The target is a TetR/AcrR family transcriptional regulator C-terminal domain-containing protein from Pseudomonas.

Target sequence: MEHVAPDPQERWQDYLRAAMVNCHDAARRHPNIAPLLGSQLVSNASTDFKLVEGVLAALQQAGFSGPSLAGAYNSFIAALAGFTTLEFAPLPENTAAWQRQVQENLRAVDAEQHPTLAQNMDQLSNRGFSLRWQNGVDAALNDSFTFYVDTLLCGLETLAARR

Starting minibinder sequence: SADEEIDNFFKKAGGKIEVVAQKGNSVALVTPSGHVLTIDLDDPSDFEIDDGAKTAKEGEEYVVEKGYKPDYENFNSLLFKALHAIMFN

All structures and binding effects described here are computed, and none has been tested by experiment.

The first variant makes the binder substitutions D7→S, K11→W and S77→N and is predicted to bind much more weakly than the starting design. Originally, D7 lies against target H30, P31 and N32 and hydrogen-bonds to both the backbone and side chain of N32. Binder K11 also meets target N32, while S77 meets target S46. The variant cannot be placed reliably on the target. The shorter serine may fail to reach N32, but the three effects cannot be separated. The starting design remains the template for further substitutions.

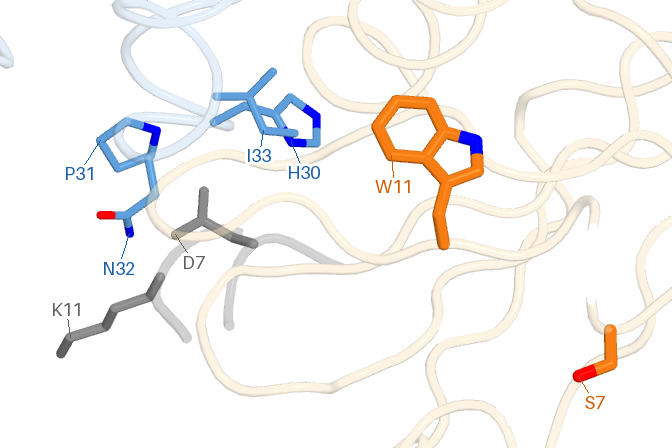
D7→S and K11→W overlaid on the starting pose near target H30, P31, N32 and I33, with old side chains gray, new ones orange and target residues blue. The close-ups each come from a single predicted structure, whose polar contacts are dashed; the discussion ignores those that don't recur across predictions.

Combining L79→F, F80→L and I86→V gives a predicted loss. In the template, F80 rests on target L37, L41 and S46, whereas L79 only grazes target Q40 and I86 grazes target H30 and I33. The variant's binding position is uncertain, so a poorer fit from shifting the aromatic ring along helix 3 is only a possibility. The substitutions are dropped.

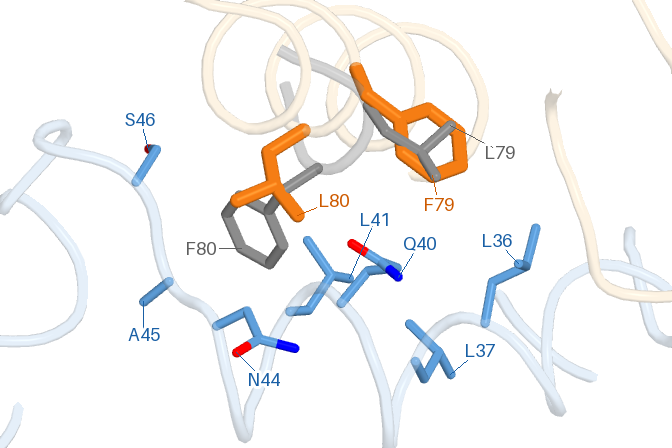
L79→F and F80→L beside target L37, Q40, L41 and S46.

With D7→G and M87→Q, the modelled interaction gets much weaker, and the template is unchanged. Binder M87 normally sits in a largely nonpolar patch formed by target A26, A27, H30, I33, A34 and L37. No dependable pose emerges for the variant, but either substitution could plausibly hurt. Glutamine brings a polar amide to that patch, while glycine removes the side chain that bonds to target N32 and tends to destabilize helices.

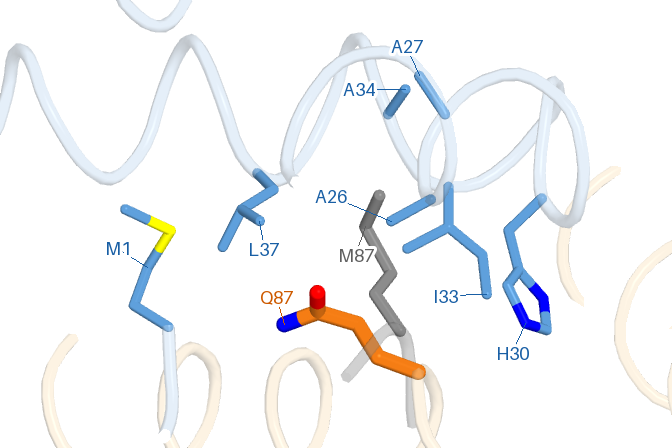
M87→Q overlaid on the template's pose, among target A26, A27, H30, I33, A34 and L37.

The single substitution F10→W produces a large predicted gain. Tryptophan keeps the phenylalanine's contacts with target N32, I33 and L36 and adds both packing and a hydrogen bond with target H30. Its larger ring and indole NH probably let it join the nonpolar surface to the histidine. Nearby, binder D3 gains a hydrogen bond to H30, binder I6 settles against the same residue, and the backbone of binder G15 bonds to target S39. These additions appear to outweigh the contacts that binder F80 loses with target L37 and L41, and binder L83 with L37. This variant becomes the template.

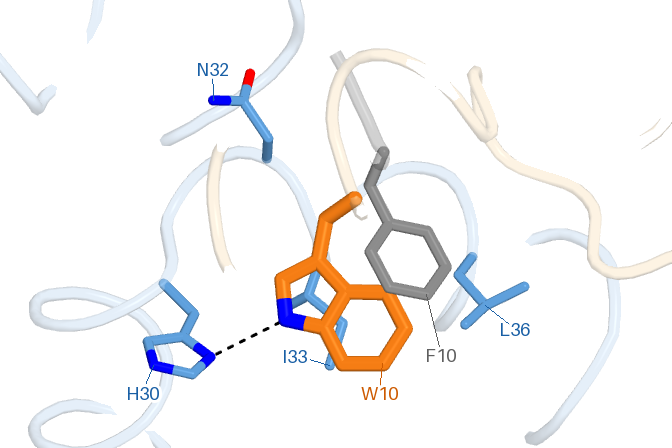
F10→W with target H30, N32, I33 and L36.

Adding L83→I and H84→N makes the modelled interaction stronger, and both are carried forward. Isoleucine contacts target L41, as leucine does in the W10 template. Binder H84 has no stable partner in that template, and N84 only brushes target M1. Such similar contacts do not explain the gain or show which substitution supplies it.

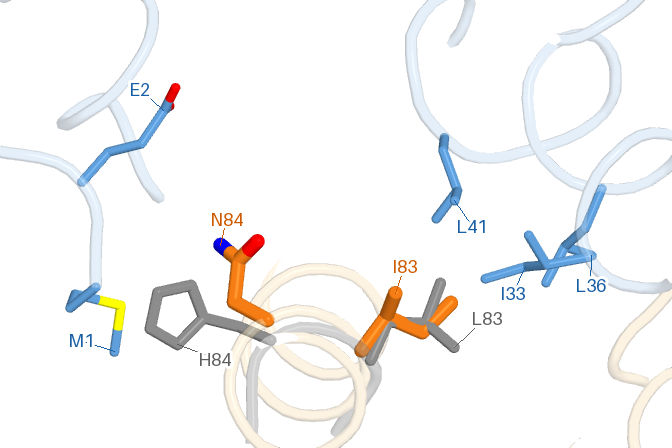
L83→I and H84→N near target M1, E2, I33, L36 and L41.

A variant carrying E5→K and N76→Y is predicted to bind about as tightly as the template and is not adopted. Binder position 5 makes no lasting contact with either charge. At position 76, tyrosine exchanges the asparagine's contact with target S46 for contacts with target Q40 and N44, perhaps an even trade.

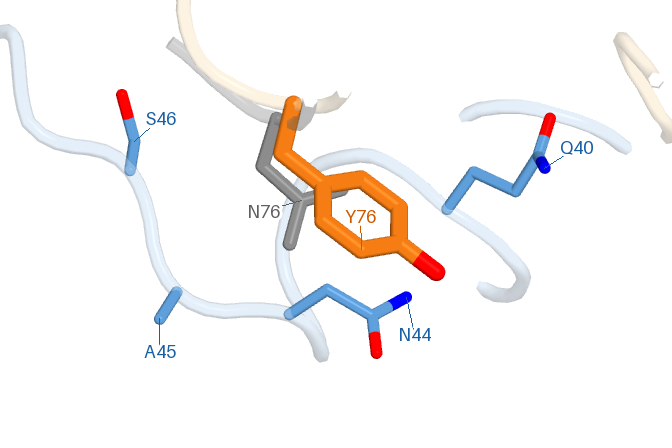
N76→Y beside target Q40, N44, A45 and S46.

F80→Q alone leaves predicted binding essentially unchanged. The phenylalanine lies against target L51, whereas glutamine hydrogen-bonds to target S46 and the backbone of target L41. The polar bonds may roughly compensate for the lost nonpolar contact, suggesting that this site accepts either chemistry. The template keeps F80.

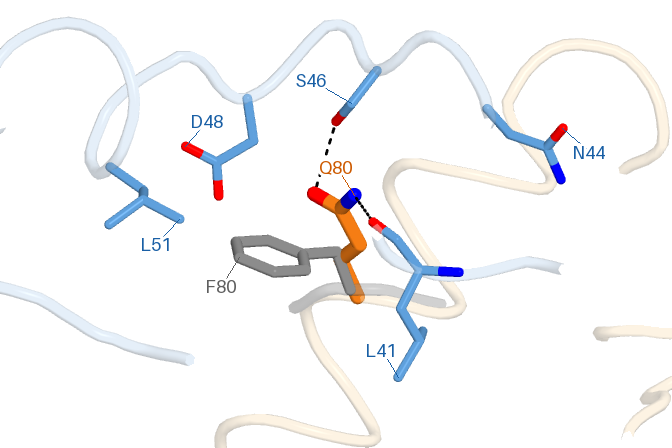
F80→Q among target L41, N44, S46, D48 and L51.

Together, I6→P, K16→G and N76→P cause a large predicted loss and are discarded. Binder position 6 loses its contact with target H30, position 16 no longer skims target L36 and Q40, and position 76 moves from target S46 to N44. Binder D3 and W10 also lose their hydrogen bonds to H30. Proline lacks the backbone NH that supports a helix, so distortion of helix 1 or 3 is plausible, although no single cause is isolated.

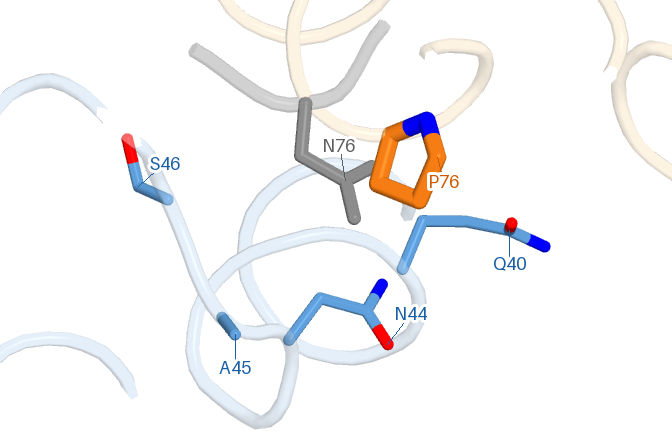
N76→P with target Q40, N44, A45 and S46.

The variant with G15→E and N76→D is predicted to bind far more weakly. In the binder loop, E15 leans on target L36 in place of the glycine's backbone hydrogen bond to target S39. Position 76 leaves target S46 and only just reaches N44. Binder W10 loses target H30 and binder I17 loses target L36, despite new helix 3 contacts with target Q40 and N44. Glycine may allow a loop shape that glutamate disfavors, but D76 could also contribute. Neither substitution is retained.

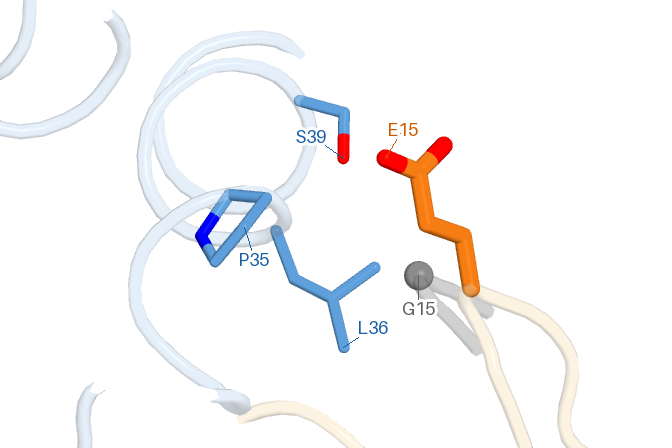
G15→E near target P35, L36 and S39.

Introducing K16→L, I86→H and M87→V greatly weakens the modelled interaction, so the template stands. Its K16 and I86 make only marginal contacts, while M87 nestles against target A26, H30 and I33 and bonds through its backbone to target R29. The variant's contacts cannot be assigned with confidence. Short, branched valine may lack methionine's reach, which would fit the loss in the Q87 variant if this patch needs a side chain that is both long and nonpolar. Neither variant tests position 87 alone.

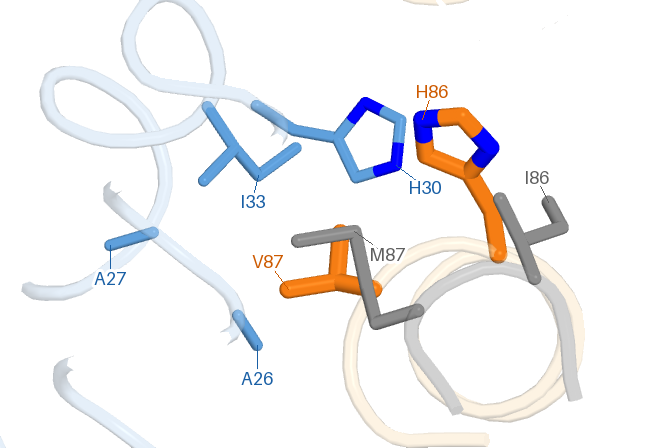
M87→V and I86→H beside target A26, A27, H30 and I33.

For D3→R, N76→W and L79→H, the result is a large predicted loss, and the set is rejected. In the template, D3 hydrogen-bonds to target H30, N76 touches target S46, and L79 lies across target Q40 and L41. The variant has no reliable pose. Arginine may be a poor replacement for a carboxylate next to histidine, and H79 may suit L41 less well than leucine does, but a cost from the bulky W76 cannot be excluded.

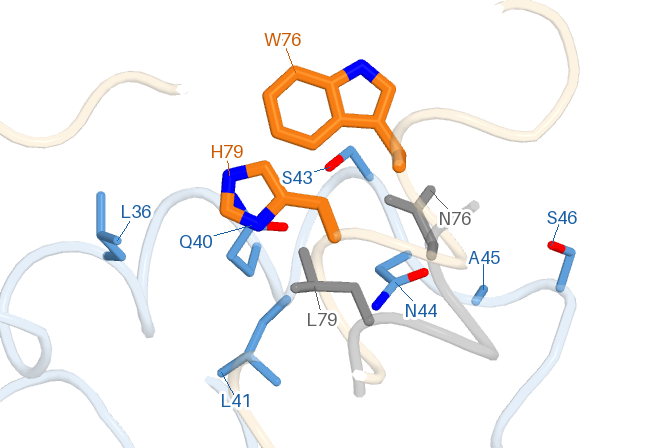
N76→W and L79→H near target L36, Q40, L41, N44 and S46.

After N74→Q and N84→L, the binder is predicted to bind more weakly. Position 74 has no persistent target contact before or after, and L84 gives up a faint contact with target M1. The larger changes lie elsewhere: binder W10 loses target H30 and binder G15 loses its bond to target S39, while binder F80 picks up target Q40, L41 and N44. The binder may be seated differently, though the local contacts do not reveal why. The variant is set aside.

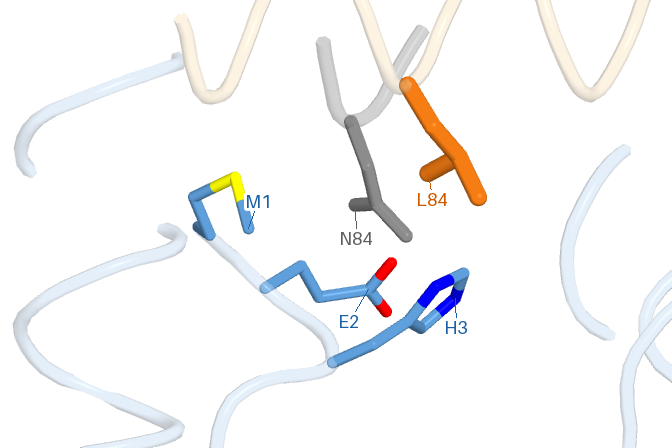
N84→L with target M1, E2 and H3.

I86→V on its own makes no appreciable difference to predicted binding. Both side chains merely graze target H30, so the extra carbon of isoleucine seems to matter little. This hints that the earlier loss with L79→F, F80→L and I86→V arises at positions 79 or 80, although that comparison uses a different template. I86 stays.

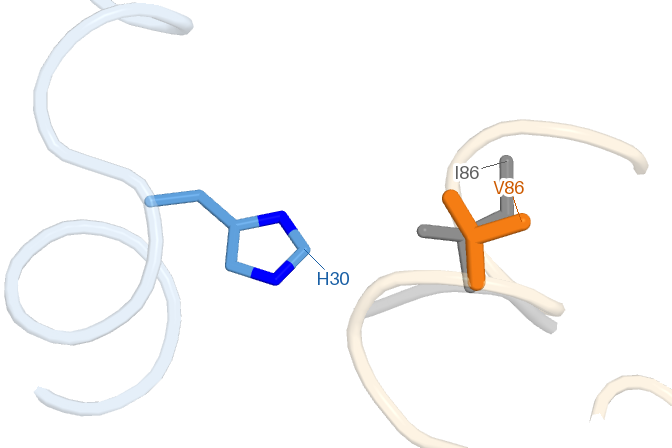
I86→V next to target H30.

The combination of N76→Y, F80→Q and I83→V is predicted to bind more tightly and becomes the template. Binder Y76 again trades target S46 for Q40 and N44. Binder Q80 gives up target L51 and here only brushes L41 and S46, while V83 maintains the contact with target L41. Because Y76 and Q80 each appear in an earlier neutral variant, the gain may reflect the smaller valine or a joint fit of these helix 3 residues. Valine is not tested alone, and the contacts do not settle the matter.

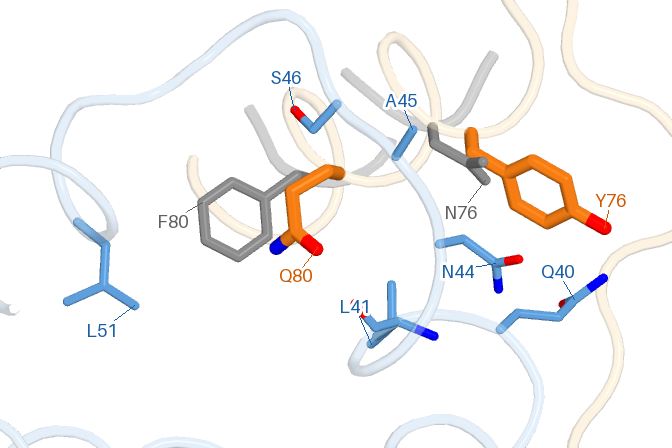
N76→Y and F80→Q among target Q40, L41, N44, S46 and L51.

With D3→H alone, the modelled interaction gets much weaker. Aspartate packs against target H30 and hydrogen-bonds to it, whereas histidine rests on target R29 instead. Binder W10 also loses its hydrogen bond to H30. The small carboxylate may therefore help position H30 for the tryptophan, an interpretation compatible with the loss in the R3 variant. The template retains D3.

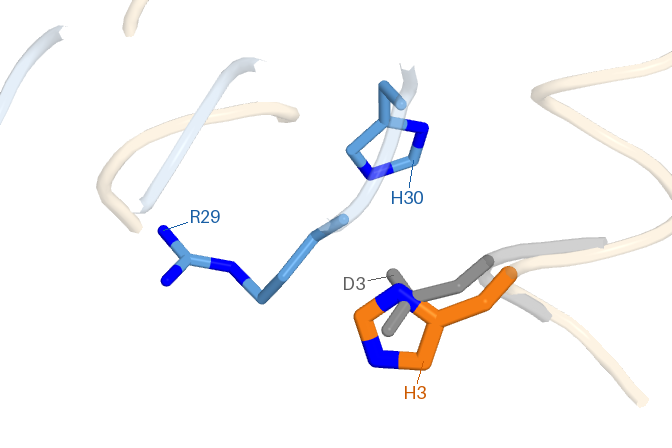
D3→H beside target R29 and H30.

Making W10→F, N25→D and P44→V in the binder brings a large predicted loss, and none is kept. Loop positions 25 and 44 have no stable target contact in either form. F10 still meets target N32, I33 and L36 but no longer engages H30, and binder D3 loses its hydrogen bond to that histidine too. A new contact between binder M87 and target L37 apparently does not compensate. The reversal at position 10 is the likeliest cause, since it mirrors the isolated F10→W gain.

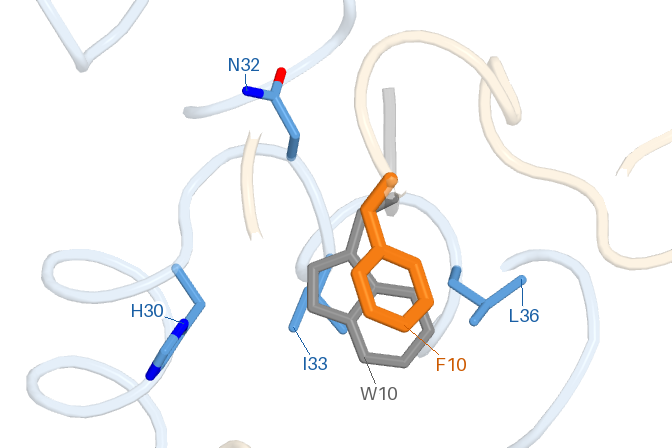
W10→F with target H30, N32, I33 and L36.

The best design overall carries F10→W, N76→Y, F80→Q, L83→V and H84→N. It is predicted to bind much more tightly than the starting design, and its interface is modelled with confidence.

Final minibinder sequence: SADEEIDNFWKKAGGKIEVVAQKGNSVALVTPSGHVLTIDLDDPSDFEIDDGAKTAKEGEEYVVEKGYKPDYENFYSLLQKAVNAIMFN

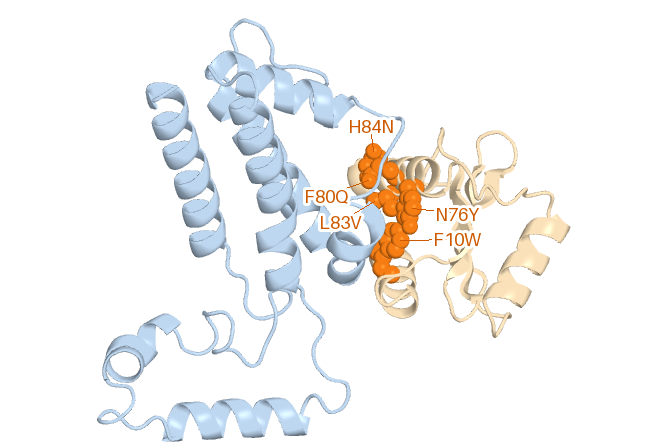
The whole final complex, with the target pale blue, the binder pale orange and side chains that differ from the start as orange spheres.

The predictions favor a binder whose first helix surrounds target H30. The clearest preferences are tryptophan at position 10, which bonds to H30 while covering target N32, I33 and L36, and aspartate at position 3, which also bonds to H30. Less direct evidence, from combined substitutions, supports a nonpolar I6 beside H30, a hydrogen-bonding D7 at target N32, and glycine at loop position 15 for the backbone bond to target S39.

On binder helix 3, the models favor a long nonpolar side chain at position 87 against target A26 and I33, accompanied by F88 on target C23 and A26, and aliphatic residues at 79 and 83 against target L41. Tyrosine at 76 and glutamine at 80 suit the more polar stretch from target Q40 to S46, though they show a predicted gain only together with V83. The predictions argue against prolines in the contacting helices, short or polar replacements for M87, and above all any substitution that costs the binder its hydrogen bonds to target H30.